Scientist: The target is a bacterial DUF1573 domain-containing protein: MALLLTTFHCSAIKDTTKEVSQLLLGTNQFDFGQIDKNSKSIATVKIGLYNSGTTPVLILKADTSCKCVKTNFENDEIPPKGTAYLSISIETKELEGPFKKKVYLKTTAKNRVELIKISGNVTD

The starting design is a 67-residue minibinder: GEERLERLVEEYLRNRGDGALMDAILDLYIEELYDIAERYMNILEADPNITEELRFFIASMRRIRAQ

Structure prediction before any mutation:
């Protein structure tokens, strides 16, 4: 007879005060660096979105106040333990000098909204 | 702006529709009107019947503000 003496996990681990994030971003910021607008009219980054949860995550919207920033996601559902990508593009035609832009990503994940900051410097 | 937000808060408290309310608060963040957003989020958090969706949303907005 094998008596399994206890899987007893008596741990007084101090509870973290933050909710565990369901949707994990590969990064929440990206610096495009120098962009020569005469050679690159659009610069793009893909941000990995990992669903660490056990329920699907739906991507609802990705908002910014600047028309110069475009977003695209080919799949609006991320299965449990799955990965999707958010593409963020900056159009440089009407930009000059340093920029900082914000993208608000709204989803059904427990971390309902994520902020992604992009930056760079547009030169001619 | 603030008049529309007040109307949306009243509609939420009456019938618990919260989609347009969350979008209005996001618009305040985009325009960096954080004090206004905070005032209304405090009102919403004081509601003992706050929806789970709105509670998670507000927690995200507070976390984003702090980072």
């Amino acid at each position: 007879m094998a008596l399994l003496l206890t899987t007893f996990h008596c741990s007084a681990i101090k509870d973290t005060t933050k909710e565990v994030s369901q949707l994990l971003l590969g990064t929440n910021q990206f610096d495009f660096g120098q962009i020569d607008k005469n050679s690159k009219s659009i610069a793009t980054v893909k941000i990995g979105l990992y669903n660490s949860g056990t329920t699907p995550v739906l991507i609802l919207k990705a908002d910014t106040s600047c028309k110069c920033v475009k977003t695209n996601f080919e799949n609006d559902e991320i299965p449990p333990k799955g990965t999707a990508y958010l593409s963020i593009s900056i159009e440089t035609k009407e930009l000059e000098g340093p920029f900082k832009k914000k993208v608000y990503l709204k989803t059904t994940a427990k971390n309902r909204v994520e902020l992604i900051k992009i930056s760079g410097n547009v030169t001619d | 702006g603030e008049e529309r937000l007040e109307r949306l808060v009243e509609e939420y408290l009456r019938n618990r529709g919260d989609g347009a309310l969350m979008d209005a608060i996001l618009d305040l963040y985009i325009e960096e009107l954080y004090d206004i957003a905070e005032r209304y989020m405090n009102i919403l958090e004081a509601d003992p019947n706050i929806t789970e969706e709105l509670r998670f949303f507000i927690a995200s907005m507070r976390r984003i503000r702090a980072q």

How does it sit?

Colleague: Its second and fourth helices lie against the target's strands and adjoining loops. From helix 2, Leu26, Tyr29 and Ile30 pack on target Tyr104, while Asp23 forms salt bridges with Lys61 and Lys106. Helix 4 covers the target from Arg112 to Leu115. All structures and outcomes here come from computation, not from measurement.

Scientist: Take the binder's phenylalanine 56 to tyrosine and isoleucine 64 to phenylalanine. Phe56 rests on target Glu19 and Arg112, Ile64 on Tyr104, Val113, Glu114 and Leu115. Is this mutant an upgrade or a downgrade?

Colleague: A large predicted downgrade. Tyr56 moves to target Lys110 and Asn111. Phe64 keeps the same neighbours, but binder Ser60 loses its hold on Arg112 and Val113. The added bulk may displace helix 4.

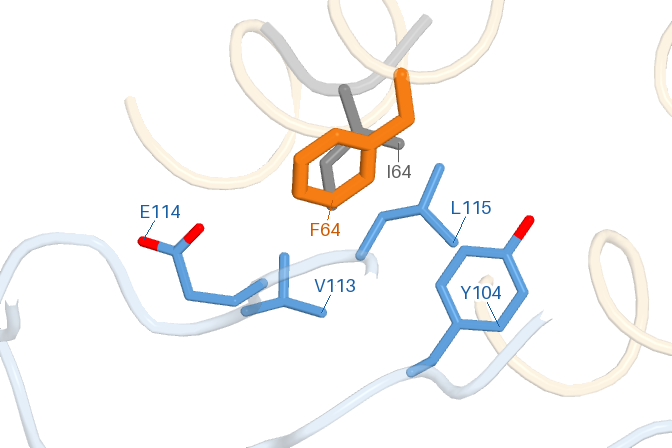
Isoleucine 64 to phenylalanine by target Tyr104, Val113, Glu114 and Leu115, with the old side chain gray, the new orange and target residues blue. Here and below, any dashes link polar atoms that lie close in one sampled model; the description keeps to bonds found in a majority of the models.

Scientist: Ile30 packs on target Ser65 and Tyr104. With isoleucine 30 to glutamine and phenylalanine 56 to asparagine, would binding get stronger?

Colleague: No, it is predicted to weaken greatly. Gln30 hydrogen-bonds to target Asp63, Ser65 and the Lys102 backbone, while Asn56 only grazes Lys110 and Arg112. Those bonds may not repay the cost of stripping water from an amide, though either substitution could be responsible.

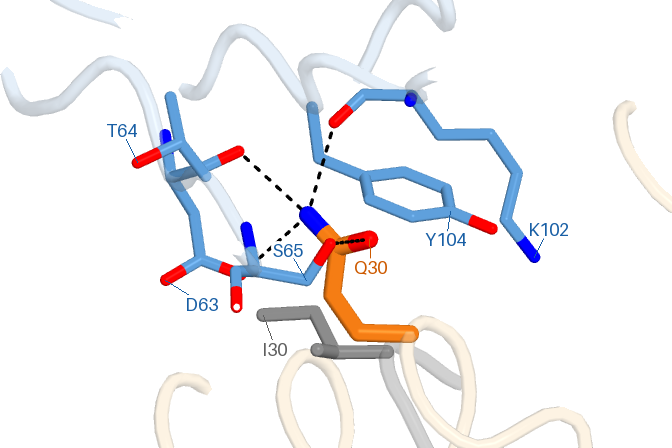
Isoleucine 30 to glutamine, with target Asp63, Ser65, Lys102 and Tyr104.

Scientist: Ser60 hydrogen-bonds to the backbone of target Arg112 and Val113. Does serine 60 to glycine, with phenylalanine 56 to tryptophan, favour binding?

Colleague: The prediction strongly disfavours it. Trp56 lies on target Lys110 and Arg112, but Gly60 hardly reaches Val113, and binder Phe57 loses that contact. Glycine has no hydroxyl to offer and tends to loosen helices, which may contribute.

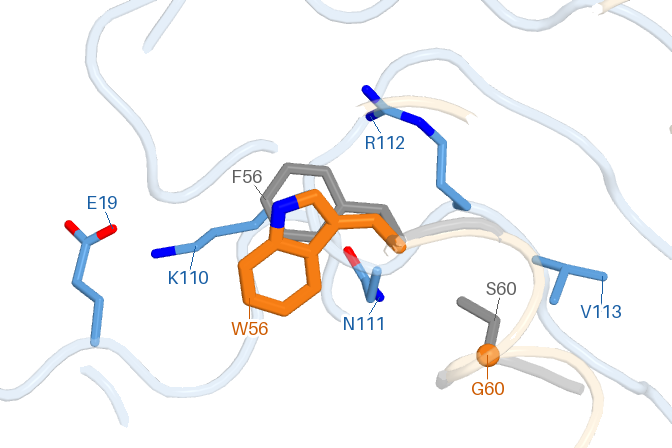
Serine 60 to glycine and phenylalanine 56 to tryptophan, near target Lys110, Arg112 and Val113.

Scientist: Consider glutamate 32 to aspartate, phenylalanine 57 to aspartate, serine 60 to glycine and glutamine 67 to lysine. Phe57 and Ser60 touch target Val113; Glu32 just brushes Lys102, and Gln67 brushes Asn28 and Leu115. Upgrade or downgrade?

Colleague: A steep computed downgrade, with no reliable placement of the binder. Swapping a ring for a charge beside hydrophobic Val113 is a plausible cause, as is losing the serine.

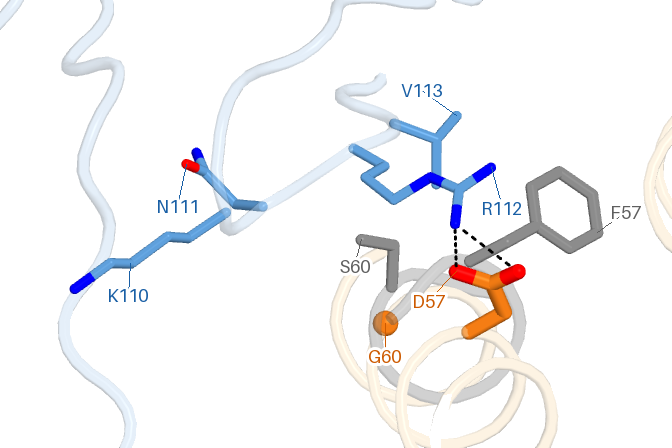
Serine 60 to glycine and phenylalanine 57 to aspartate, near target Arg112 and Val113.

Scientist: Met22 packs on target Lys106, and Arg63 pairs with Glu114 and bonds to the Val113 backbone. Would methionine 22 to arginine, phenylalanine 56 to histidine, phenylalanine 57 to arginine and arginine 63 to lysine strengthen binding?

Colleague: No, it is expected to be far weaker, and the pose becomes uncertain. The new arginines may be repelled by target Lys106 and Arg112.

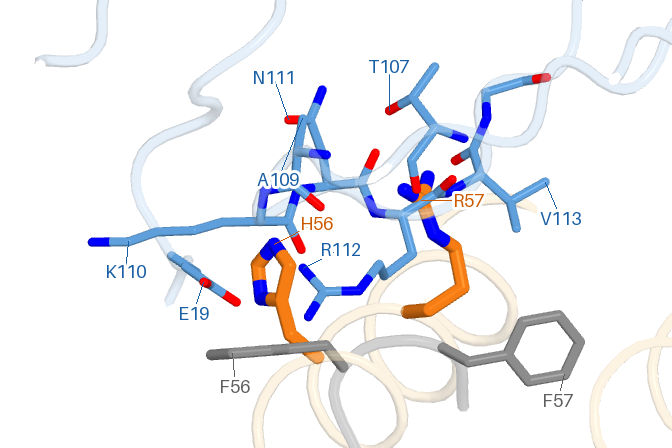
Phenylalanine 57 to arginine and phenylalanine 56 to histidine, overlaid on the earlier pose near target Lys110, Arg112 and Val113.

Scientist: Asp18 has no lasting target contact, and Tyr29 rests on Tyr104. Do aspartate 18 to glutamine and tyrosine 29 to phenylalanine favour binding or disfavour it?

Colleague: They favour it in the prediction, so this mutant becomes the working design. Phe29 still packs on target Tyr104, Gln18 makes no steady contact, and binder Ile30 now also touches Asp63. A ring without a hydroxyl may suit this patch, but the substitutions' effects cannot be separated.

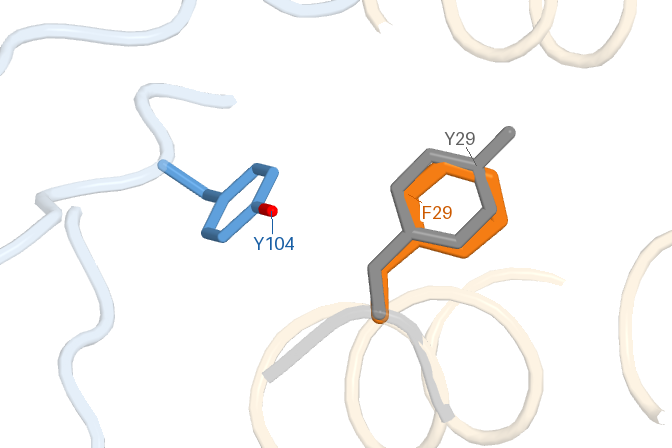
Tyrosine 29 to phenylalanine beside target Tyr104.

Scientist: Now add glutamate 53 to aspartate and leucine 54 to alanine. Glu53 packs on target Arg112 and forms a salt bridge with it; Leu54 has no steady partner. Is that an upgrade?

Colleague: Yes, a predicted upgrade, and both join the working design. The shorter Asp53 keeps the salt bridge without the packing, and Ala54 has no steady partner either. The contacts don't explain the gain.

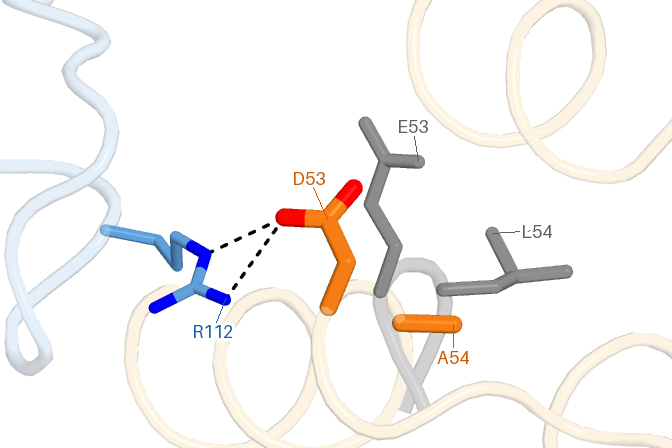
Glutamate 53 to aspartate and leucine 54 to alanine, near target Arg112.

Scientist: Tyr34 hydrogen-bonds to target Lys102, and Arg63 now pairs with both Glu19 and Glu114. Would tyrosine 34 to asparagine and arginine 63 to glutamine make binding stronger?

Colleague: No, modelled binding weakens instead. Neither new residue holds a target contact, and binder Phe29 leaves Tyr104. Both probably lack the reach, and glutamine has no charge to offer the glutamates.

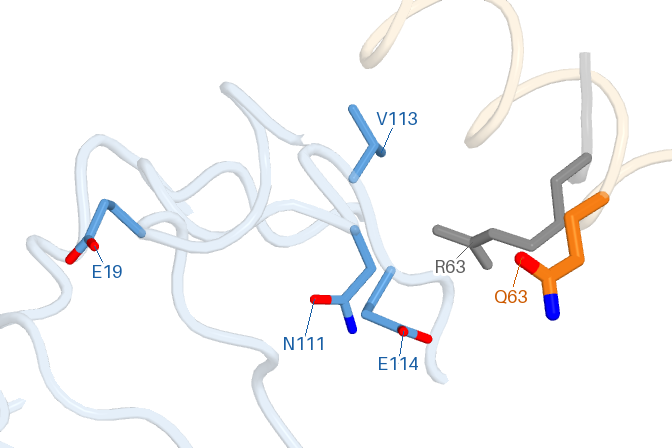
Arginine 63 to glutamine, with target Glu19, Val113 and Glu114.

Scientist: Phe29, Ile30 and Ile64 all meet target Tyr104, and Ala59 touches Glu19. Do phenylalanine 29 to tryptophan, isoleucine 30 to phenylalanine, alanine 59 to valine and isoleucine 64 to alanine favour binding?

Colleague: They heavily disfavour it in the prediction, and no trustworthy pose emerges. Larger rings may crowd Tyr104 on one side while alanine leaves a gap on the other.

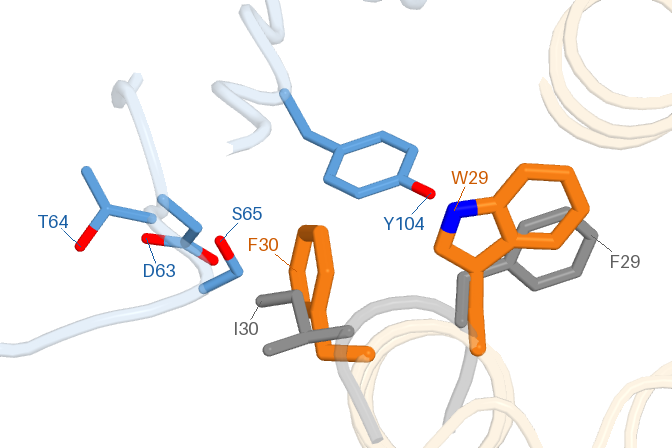
Isoleucine 30 to phenylalanine and phenylalanine 29 to tryptophan, overlaid on the earlier pose by target Asp63, Ser65 and Tyr104.

Scientist: Asp27 sits near the like charge of target Asp63. How does aspartate 27 to alanine rate, together with isoleucine 30 to glutamine, phenylalanine 57 to tyrosine and arginine 63 to lysine?

Colleague: As a large predicted downgrade. The repulsion goes, and Tyr57 still packs on target Val113. But Gln30 keeps only Tyr104, and binder Lys63 holds none of the arginine's contacts. Those losses may outweigh any relief.

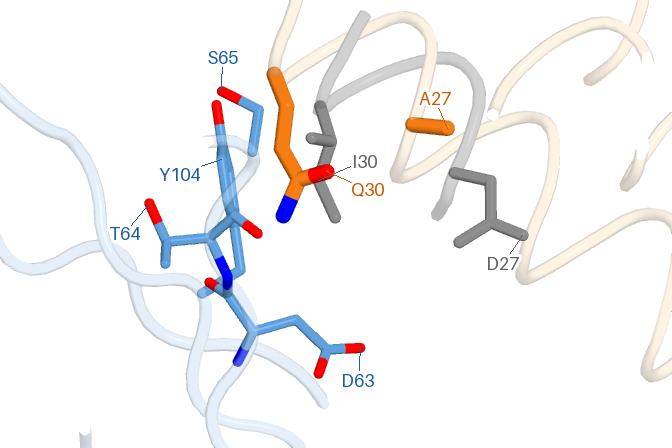
Isoleucine 30 to glutamine and aspartate 27 to alanine, near target Asp63, Ser65 and Tyr104.

Scientist: If the binder carried phenylalanine 29 to tryptophan, at target Tyr104, and alanine 59 to glutamate, at Glu19, would binding get stronger?

Colleague: No, it is predicted to fall sharply, with no dependable pose. Tryptophan may fit poorly, or Glu59 may repel the target's glutamate.

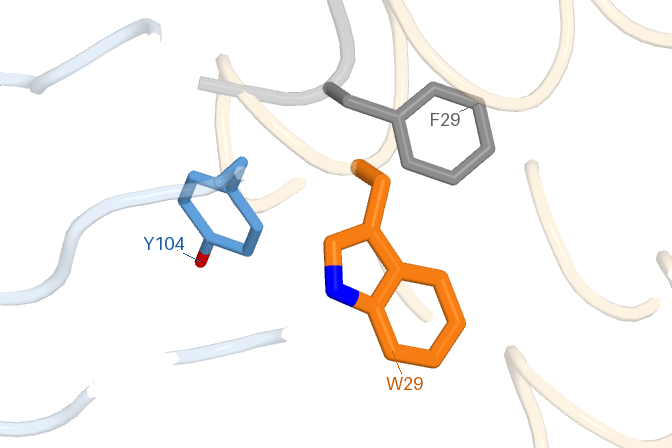
Phenylalanine 29 to tryptophan beside target Tyr104.

Scientist: Ser60 now bonds to target Glu19 as well as the Arg112 and Val113 backbone. Does serine 60 to histidine, with phenylalanine 29 to tyrosine, favour binding?

Colleague: It is strongly disfavoured in the model. Tyr29 stays on target Tyr104. His60 touches Asn111 and bonds to the Val113 backbone, but loses Glu19 and Arg112. The binder shifts, breaking the salt bridge from its Asp23 to Lys61. Histidine is probably too large here.

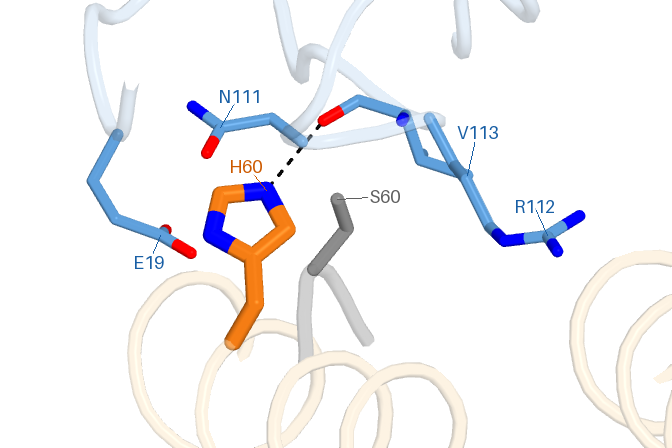
Serine 60 to histidine, with target Glu19, Asn111, Arg112 and Val113.

Scientist: Asp27 is still near target Asp63, and Phe56 now lies on Lys110 and Arg112. Are aspartate 27 to glutamate and phenylalanine 56 to isoleucine an upgrade or a downgrade?

Colleague: A large computed downgrade. Glu27 has no steady contact, and Ile56 retains only Arg112. Such modest contact changes don't account for so big a drop.

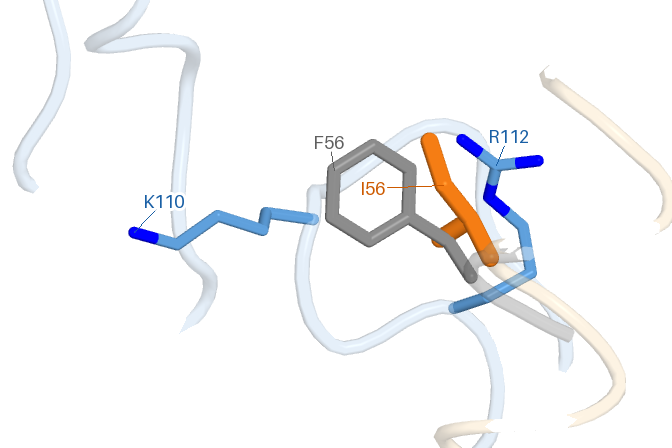
Phenylalanine 56 to isoleucine, with target Lys110 and Arg112.

Scientist: Would isoleucine 30 to arginine, by target Asp63, Ser65 and Tyr104, and phenylalanine 56 to arginine strengthen binding?

Colleague: No, it is expected to weaken greatly, and the binder finds no convincing position. Arg30 may be too long and polar for its site, while Arg56 would face positive Lys110 and Arg112.

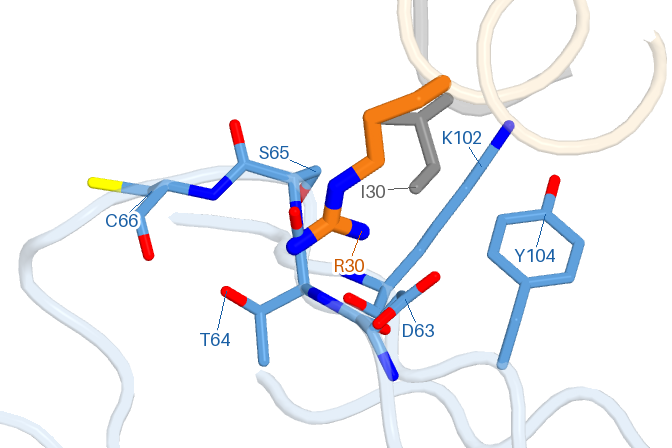
Isoleucine 30 to arginine, overlaid on the earlier pose by target Asp63, Ser65, Lys102 and Tyr104.

Scientist: Met22 now only skims target Lys106, and Glu6 and Ile43 have no steady target contacts. Do glutamate 6 to arginine, methionine 22 to glutamate, isoleucine 43 to valine and phenylalanine 56 to asparagine favour binding?

Colleague: The prediction favours them, and they all enter the working design. Glu22 forms salt bridges with target Lys106 and Arg112, while binder Asp53 trades its Arg112 salt bridge for a backbone hydrogen bond. Asn56 touches Lys110, Phe57 gains Lys106 and Arg112, and Arg6 and Val43 make no steady contact. Charge matching at 22 is a likely reason, though it isn't isolated. Asn56 also appeared in a losing mutant, which points more suspicion at its partner there, Gln30.

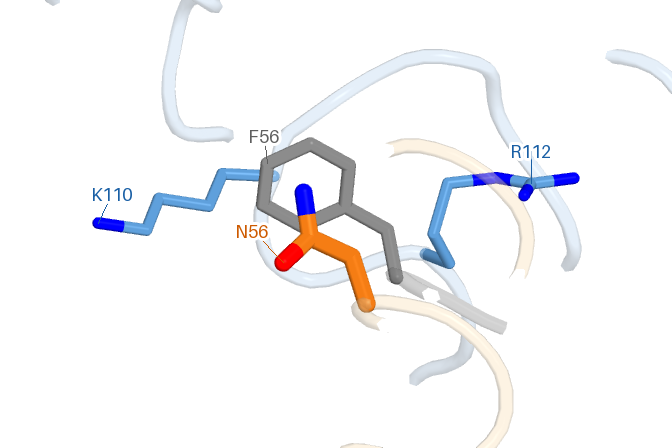
Phenylalanine 56 to asparagine, with target Lys110 and Arg112.

Scientist: Phe29 packs on target Tyr104 and Met61 on Val113, while Glu32 grazes Lys102 and Ala54 grazes Arg112. Are phenylalanine 29 to tyrosine, glutamate 32 to aspartate, alanine 54 to glutamate and methionine 61 to tyrosine an upgrade?

Colleague: A severe predicted downgrade, without a credible pose. The starting design accommodated Tyr29, so a rigid ring at 61 may be the likelier trouble, but the cause is unresolved.

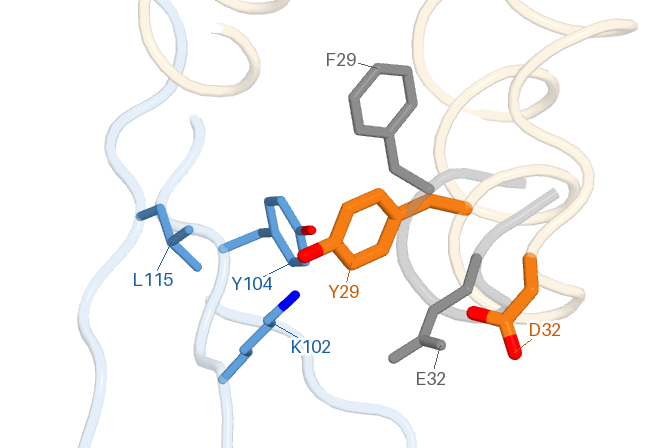
Phenylalanine 29 to tyrosine and glutamate 32 to aspartate, overlaid on the earlier pose near target Lys102 and Tyr104.

Scientist: Which design comes out best overall?

Colleague: The working design with Arg6, Gln18, Glu22, Phe29, Val43, Asp53, Ala54 and Asn56. It is predicted to bind far better than the start, with a confidently modelled interface.

Its sequence is: GEERLRRLVEEYLRNRGQGALEDAILDLFIEELYDIAERYMNVLEADPNITEDARNFIASMRRIRAQ

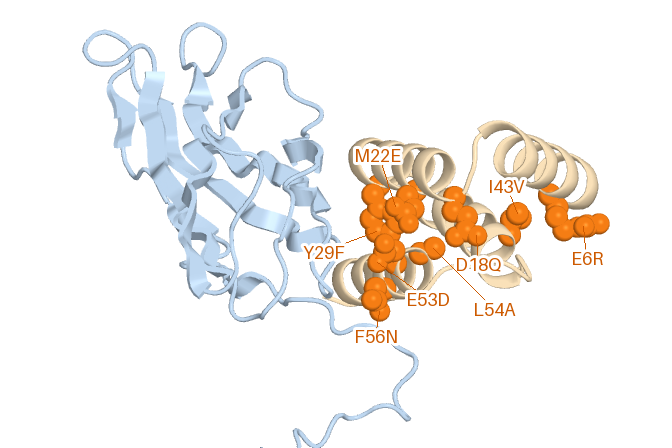
The final complex, target pale blue and binder pale orange, with side chains that differ from the start as orange spheres.

Scientist: So what does this target want from a binder?

Colleague: The predictions favour well-fitted hydrophobic side chains around target Tyr104 and Val113, supplied by the binder's Leu26, Phe29, Ile30, Phe57, Met61 and Ile64. They favour acids at binder positions 22 and 23, facing target Lys61, Lys106 and Arg112. A small serine at 60 bonds to the target backbone, and an arginine at 63 reaches Glu114. Position 56 need not be aromatic.

Since substitutions always came in groups, the cautions are tentative. The predictions argue against larger rings at 29, 30, 61 and 64, polar residues at 30, charges at 57, new arginines facing the target's basic patch, and replacing the binder's Ser60 or Arg63.